# Substitutions in a nanobody against a bacterial HTH arsR-type domain-containing protein

Target, a bacterial HTH arsR-type domain-containing protein: MEVKVSSSPFGGRTRTRALLALRLLGESYPRELARLLEAPLSGVQKALASLERDGLVAARSLGRTRVFRIEPRYFAFDALQRFLERLAEPEADLRARVAALRRRPRRTGKPL

Starting nanobody, numbered sequentially rather than by an antibody scheme: QVQLQESGGGLVQAGDSLRLSCAASGRTSSIGLTGWFRQAPGKEREFVAGIERILGITHYADFVKGRFTISRDNVKNTVYLQMNSLKPEDTAVYYCAAMILNYSPSRPSKYDYWGQGTQVTVSS

Predicted structure:
Amino acid sequence: MEVKVSSSPFGGRTRTRALLALRLLGESYPRELARLLEAPLSGVQKALASLERDGLVAARSLGRTRVFRIEPRYFAFDALQRFLERLAEPEADLRARVAALRRRPRRTGKPL
Amino acid sequence: QVQLQESGGGLVQAGDSLRLSCAASGRTSSIGLTGWFRQAPGKEREFVAGIERILGITHYADFVKGRFTISRDNVKNTVYLQMNSLKPEDTAVYYCAAMILNYSPSRPSKYDYWGQGTQVTVSS
């Protein structure tokens, strides 16, 4: 049996893809991530809460919205960043979606 | 930590070109975005250009108008600023800066590491 790494080395597909998206975006909020990942908001919120408990992401408040980023104080931050960079290489759809987002200004009043 | 060293500055005449380099050392894989800023005497530091490490997406200040091009070499951990058609108003100290996470590239307060700067002087 080949080990099917199935792109979920962080315990679940949504957890893993949220980390990939944060690596590419820098920071984001749950509704943006849900839209980007084409995943239910509640699943993204659960994944972010779990990642926060594990010390992999950090949050800050921006008004009533929590904004998340990869935790710079994570003890293996450099290794994590490098691994996520490599893991993101074959993710053509996610990379294209992030690039498209970068080309459009965020609306006035949106967090970030 | 990350250390940044600029090079390639100097004295040139209007219309000339220069290529600035920003070599990064230390924990360079943690860099999300590298940018160039410039500061003329008595003026605020202003954003020139930035490039994202993974996607290679570039960002330019409006005054650049295609005269400058930013690029990167992730193997050498070096970011380049090719400056063409230089004008006397481009005279400034040019600073390289690195951001661990990909925030808005034009805001100096978002950058975590800064180089010492390299002087660019453009005479008429």
């Amino acid at each position: 049996m080949e080990v099917k790494v199935s792109s979920s080395p962080f315990g679940g597909r949504t957890r893993t893809r949220a980390l990939l998206a944060l690596r590419l975006l820098g920071e984001s909020y749950p509704r943006e991530l849900a839209r980007l990942l084409e995943a239910p908001l509640s699943g993204v919120q659960k994944a972010l809460a779990s990642l926060e408990r594990d010390g992999l992401v950090a949050a800050r408040s921006l008004g009533r919205t929590r904004v998340f980023r990869i935790e710079p104080r994570y003890f293996a931050f450099d290794a994590l960043q490098r691994f996520l960079e490599r893991l993101a290489e074959p993710e053509a759809d996610l990379r294209a979606r992030v690039a498209a987002l970068r080309r459009r200004p965020r609306r006035t009043g949106k967090p970030l | 930590q990350v250390q940044l060293q600029e090079s390639g500055g100097g004295l040139v005449q209007a219309g000339d070109s220069l290529r600035l380099s920003c070599a990064a050392s230390g924990r360079t894989s943690s860099i999300g975005l590298t940018g160039w800023f410039r500061q003329a005497p008595g003026k605020e530091r202003e954003f020139v250009a930035g490039i994202e490490r993974i996607l290679g997406i570039t960002h330019y200040a409006d005054f650049v108008k295609g005269r400058f091009t930013i690029s990167r070499d992730n193997v050498k951990n070096t970011v380049y600023l090719q400056m063409n058609s230089l004008k006397p108003e481009d005279t400034a100290v040019y600073y390289c800066a690195a951001m661990i996470l990909n925030y808005s590239p034009s805001r100096p307060s978002k950058y975590d590491y800064w180089g010492q700067g390299t002087q660019v002087t453009v005479s008429s």

All structures and changes in binding were computed, and none was measured.

1. The pair p.Leu55Phe + p.Leu101Lys was predicted to weaken binding greatly, so the starting design remained the incumbent. Leu55 in CDR2 had rested against target Leu24, Arg95 and Val98, and Leu101 in CDR3 against target Arg69. The variant could not be placed reliably on the target, so crowding by the ring and repulsion between lysine and arginine were only possible explanations.

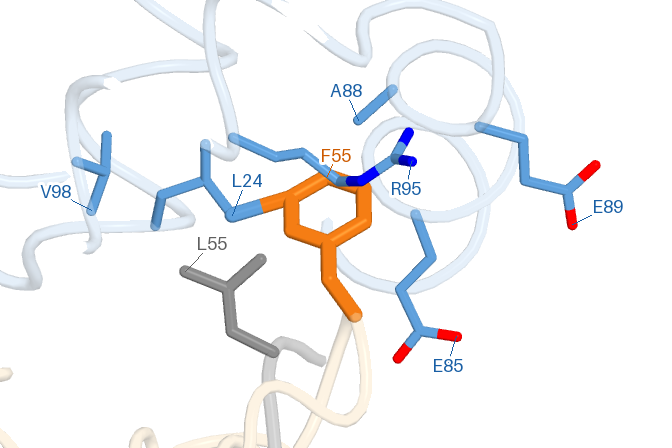
The p.Leu55Phe site is shown with the old side chain in gray, the new one in orange, and target residues including Leu24, Arg95 and Val98 in blue. In every panel, a dashed line is a polar contact in that particular model; a bond that most other predictions lack is treated as absent in the text.

2. With p.Leu101Phe, predicted binding was stronger, and this variant became the incumbent. Where leucine had reached only target Arg69, the ring also met Gly26, Pro72 and Phe77, and binder Tyr103 gained contact with target Leu112. The broader aromatic side chain probably filled this patch better.

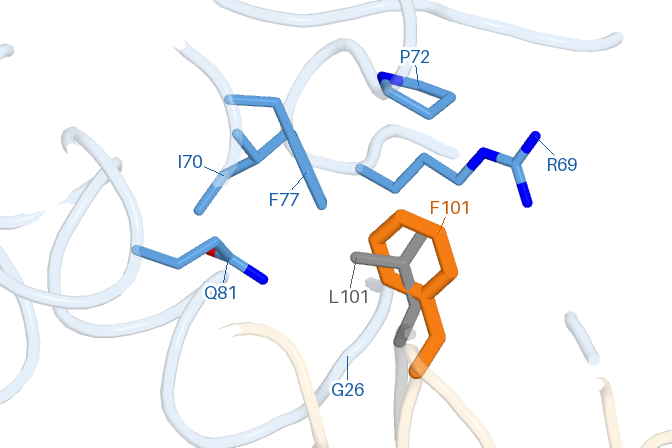
The p.Leu101Phe site is shown with target Gly26, Arg69, Pro72 and Phe77.

3. Together, p.Ser29Gly + p.Ser104Asn were predicted to improve binding and were carried forward. In CDR1, Gly29 gave up serine's contact with target Arg82, kept a backbone hydrogen bond to target Arg23 and added one to Asp78. Binder Thr28 now bonded to target Arg82. Position 104 made no lasting contact before or after, which suggested that the gain came from CDR1, although neither substitution was tested alone.

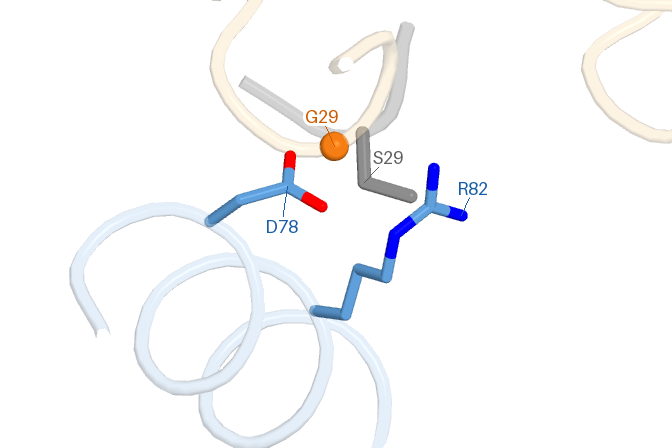
The p.Ser29Gly site is shown with target Asp78 and Arg82.

4. The combination p.Gly29Ser + p.Glu52Asp left predicted binding about the same and was not kept. Ser29 traded the backbone bond to target Asp78 for a hydrogen bond to target Arg82, which binder Thr28 lost. In CDR2, the shorter Asp52 preserved the salt bridge to target Arg102.

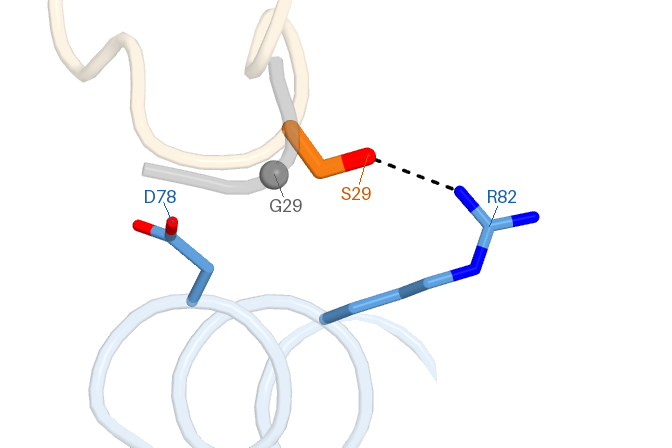
The p.Gly29Ser site is shown with target Asp78 and Arg82.

5. The variant p.Ile31Val + p.Phe101Asn was a much poorer predicted binder and was discarded. Either residue at position 31 only grazed target Arg23. Asn101 retained just target Gly26 from the ring's patch, and binder Tyr103 lost its hydrogen bonds to target Glu27 and Arg69. Replacing the ring with a small polar group was the likelier cause.

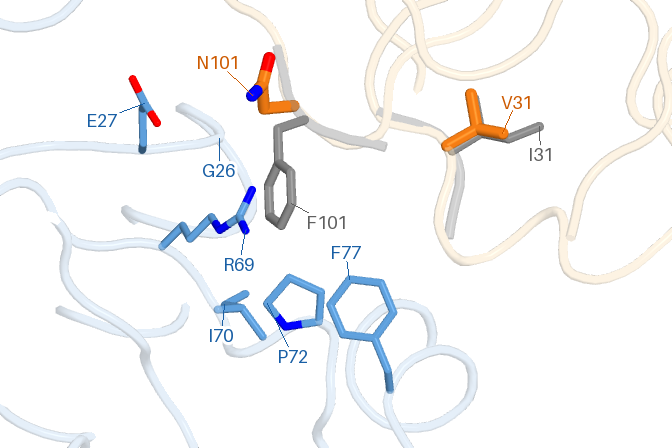
The p.Ile31Val + p.Phe101Asn sites are shown with target Gly26, Glu27, Arg69 and Phe77.

6. Next, p.Glu52Asp + p.Ile100Val was predicted to strengthen binding and became the incumbent. Asp52 still paired with target Arg102, and Val100 in CDR3 still lay against target Phe77. Binder Ile57 gained contact with target Arg103, while binder Asn102 and Tyr103 lost hydrogen bonds to target Leu24 and Glu27, respectively. These contacts did not clearly explain the gain.

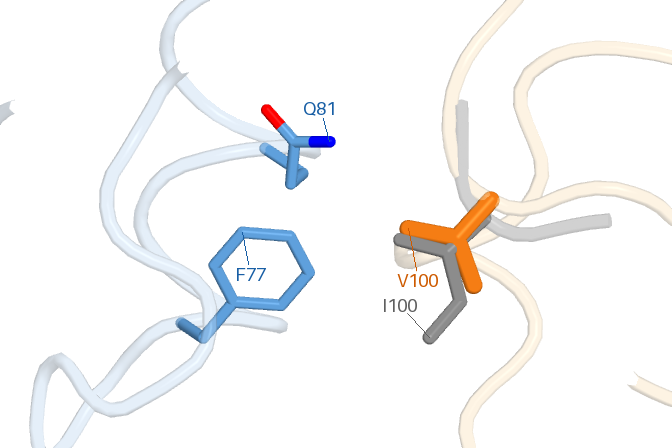
The p.Ile100Val site is shown with target Phe77 and Gln81.

7. The substitutions p.Ser30Thr + p.Ile54Val were predicted to be tolerated without benefit, and the incumbent stood. Thr30 in CDR1 kept serine's contact with target Phe77 and backbone bond to Asp78, but leaned on that aspartate in place of the side-chain hydrogen bond. Val54 in CDR2 lost target Arg23 while retaining Leu24 and Glu85, which apparently sufficed.

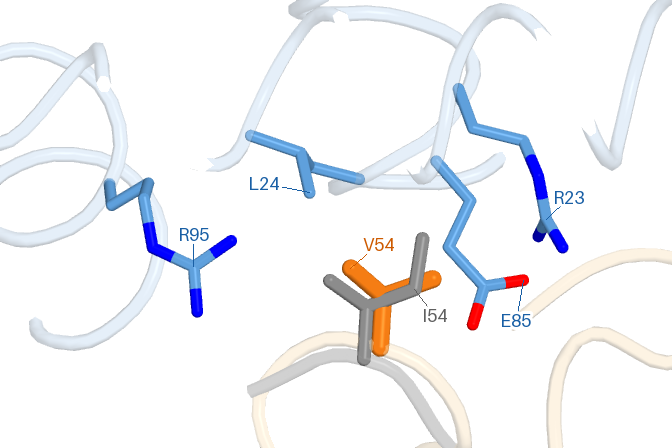
The p.Ile54Val site is shown with target Arg23, Leu24 and Glu85.

8. Predicted binding was weaker with p.Ser30Gln + p.Arg53Asn, which was dropped. Gln30 lacked serine's side-chain hydrogen bond to target Asp78. In CDR2, Arg53 had formed a salt bridge with target Glu85, which the short, neutral asparagine scarcely reached. Either loss could have contributed.

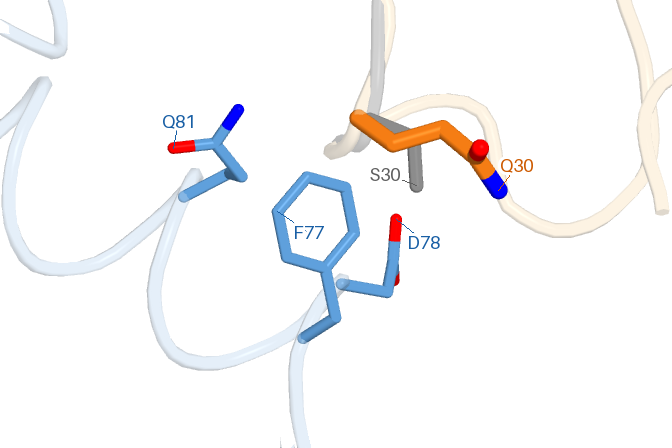
The p.Ser30Gln site is shown with target Phe77, Asp78 and Gln81.

9. The pair p.Phe101Tyr + p.Asn102Leu made little difference to predicted binding and was not adopted. Tyr101 covered most of phenylalanine's patch and hydrogen-bonded to the backbone of target Ile70. Leu102 kept its backbone bond to target Arg102 and added packing against target Leu25, Gly26 and Arg102, with no evident net benefit.

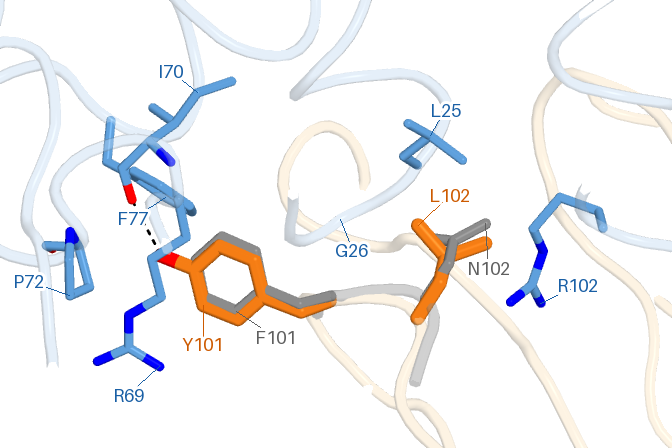
The p.Phe101Tyr + p.Asn102Leu sites are shown with target Leu25, Gly26, Ile70 and Arg102.

10. The combination p.Phe101Leu + p.Tyr103Leu was predicted to be severely damaging and was rejected. Leu101 touched only target Arg69, as in the starting design. Leu103 stayed against target Glu27 and gained a backbone bond to target Arg102, but lost tyrosine's hydrogen bond to Arg69. Variant 2 implied that losing the ring at 101 mattered, while the share due to position 103 remained unknown.

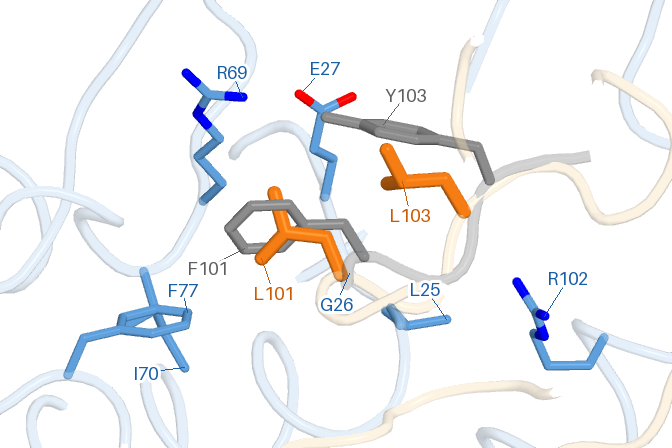
The p.Phe101Leu + p.Tyr103Leu sites are shown with target Gly26, Glu27, Arg69 and Phe77.

11. On its own, p.Ser109Glu was predicted to be neutral, leaving the incumbent in place. Neither side chain at this CDR3 position engaged the target consistently, which probably explained why the added charge mattered little.

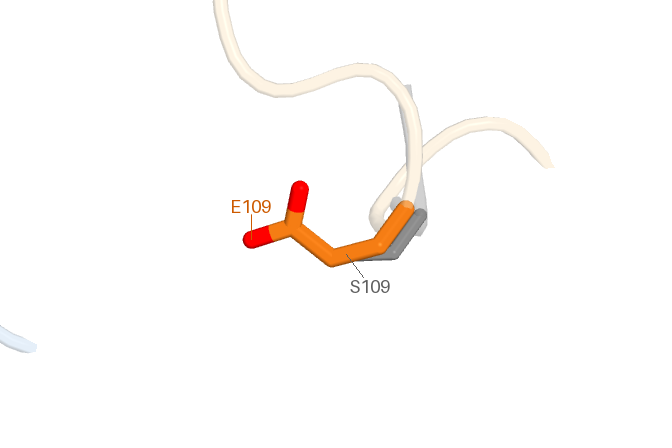
The p.Ser109Glu site is shown with no target residue near enough to draw.

12. The variant p.Thr28Val + p.Asn102Thr was a poorer predicted binder and was set aside. Thr28 in CDR1 had brushed target Asp78 and Arg82, whereas valine made no persistent contact. Thr102 added hydrogen bonds to the target backbone at Leu24, Leu25 and Gly26. Losing a hydroxyl beside charged residues may have been costly at position 28, but the contacts gave no clear explanation.

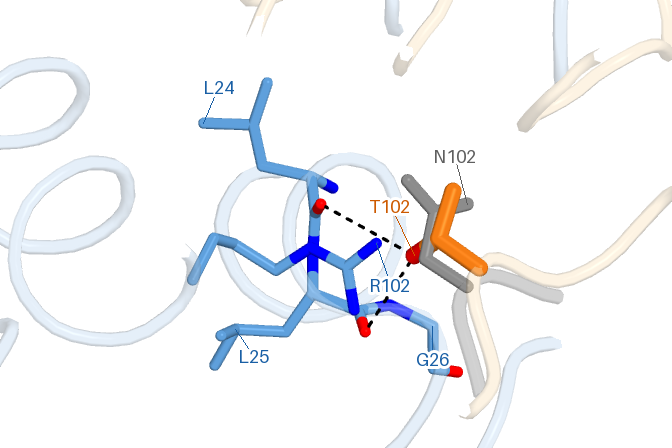
The p.Asn102Thr site is shown with target Leu24, Leu25, Gly26 and Arg102.

13. With p.Gly29Ser + p.Ile57Phe, predicted binding was far weaker, and the incumbent stayed. Binder positions 29 and 30 lost backbone bonds to target Asp78. In CDR2, Phe57 kept isoleucine's contacts with target Arg102 and Arg103, but both it and binder Leu55 lost target Ala99. Since Ser29 had been tolerated in variant 4, the bulky ring was the stronger suspect, though it was not tested separately.

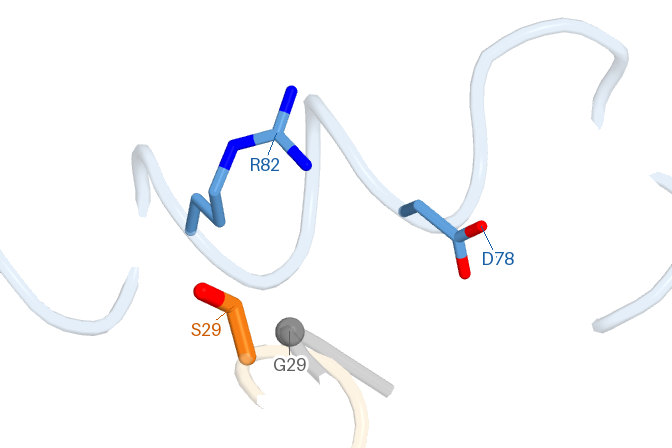
The p.Gly29Ser site is shown beside target Asp78 and Arg82.

14. The single substitution p.Ile54Phe was predicted to impair binding greatly and was not kept. The ring lost target Arg23, retained Leu24 and Glu85, and extended to Ala88, Glu89 and Arg95. Despite its wider reach, a large nonpolar ring may have fitted poorly among these mostly charged neighbors.

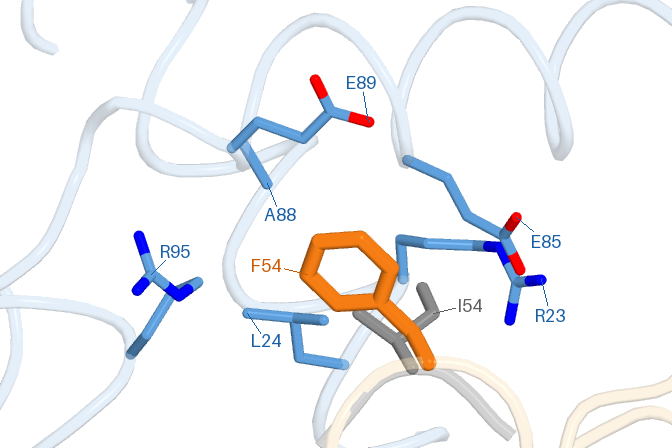
The p.Ile54Phe site is shown with target Arg23, Leu24, Glu85, Glu89 and Arg95.

15. Predicted binding was much weaker with p.Arg53His, which was discarded. Histidine, shorter and largely uncharged, lost the salt bridge and packing with target Glu85. The backbone bonds from binder Gly29 and Ile31 to target Arg23 also disappeared. Arginine's reach and charge therefore seemed to outweigh any repulsion from nearby target Arg23.

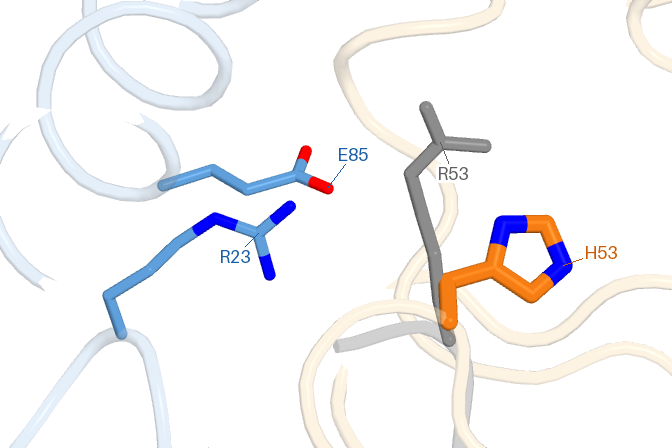
The p.Arg53His site is shown with target Arg23 and Glu85.

16. Together, p.Gly29Tyr + p.Phe101Tyr left predicted binding essentially unchanged and were not carried forward. Tyr29 preserved glycine's backbone bonds while settling against target Arg82 and Glu85, so a small residue did not appear essential there. Tyr101 again bonded to the backbone of target Ile70, but lost contact with target Pro72.

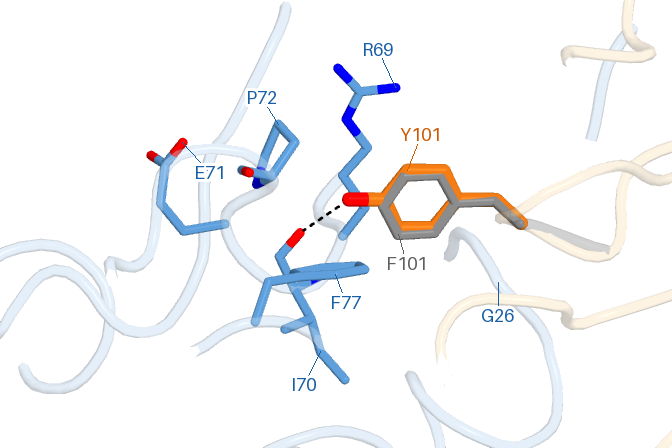
The p.Phe101Tyr site is shown with target Arg69, Ile70, Pro72 and Phe77.

17. The pair p.Leu55Ser + p.Asn102Gln was predicted to weaken binding and was dropped. Ser55 gave up leucine's contacts with target Leu24, Arg95, Val98 and Ala99. Gln102 added packing, along with hydrogen bonds to the target backbone at Arg23, Leu24 and Gly26, but these apparently could not offset the vacated hydrophobic patch.

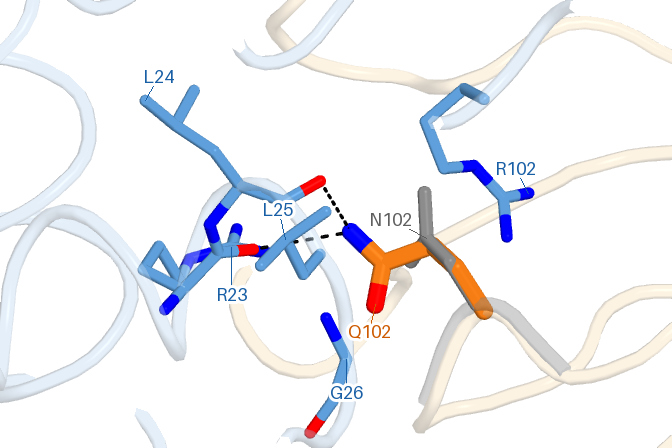
The p.Asn102Gln site is shown with target Arg23, Leu24, Gly26 and Arg102.

The best design was variant 6, a far better predicted binder than the start, with a confidently modelled interface. It carried p.Ser29Gly + p.Glu52Asp + p.Ile100Val + p.Leu101Phe + p.Ser104Asn.

Final sequence: QVQLQESGGGLVQAGDSLRLSCAASGRTGSIGLTGWFRQAPGKEREFVAGIDRILGITHYADFVKGRFTISRDNVKNTVYLQMNSLKPEDTAVYYCAAMVFNYNPSRPSKYDYWGQGTQVTVSS

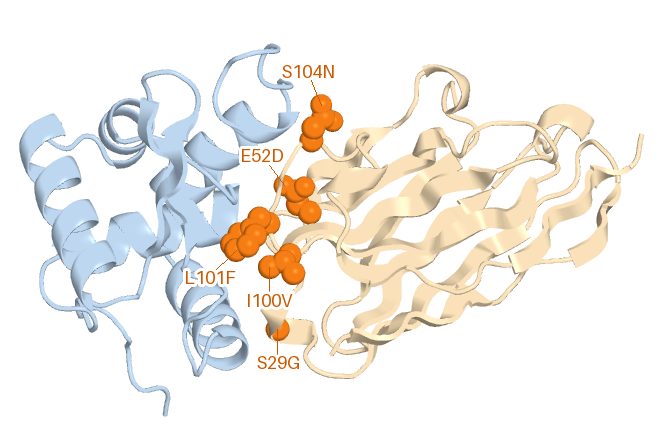
The whole complex is shown with the target in pale blue, the binder in pale orange, and side chains that differ from the start as orange spheres.

The predictions most clearly favored an aromatic ring at binder position 101, against target Gly26, Arg69 and Phe77, and arginine at 53, paired with target Glu85. They also favored aliphatic side chains at binder positions 54, 55 and 57, lying along target Leu24 and the helix from Arg95 to Arg103. Either acidic residue at 52 could pair with target Arg102. The best model also used CDR1 hydrogen bonds to target Arg23 and Asp78, binder Val100 against target Phe77, and binder Tyr103 against target Glu27 and Arg69.

The predictions argued against removing the ring at 101, shortening and neutralizing 53, or placing phenylalanine at 54. Less certainly, because the substitutions came in pairs, they disfavored phenylalanine at 55 or 57 and serine at 55. Extra contacts at binder position 102 never accompanied stronger predicted binding.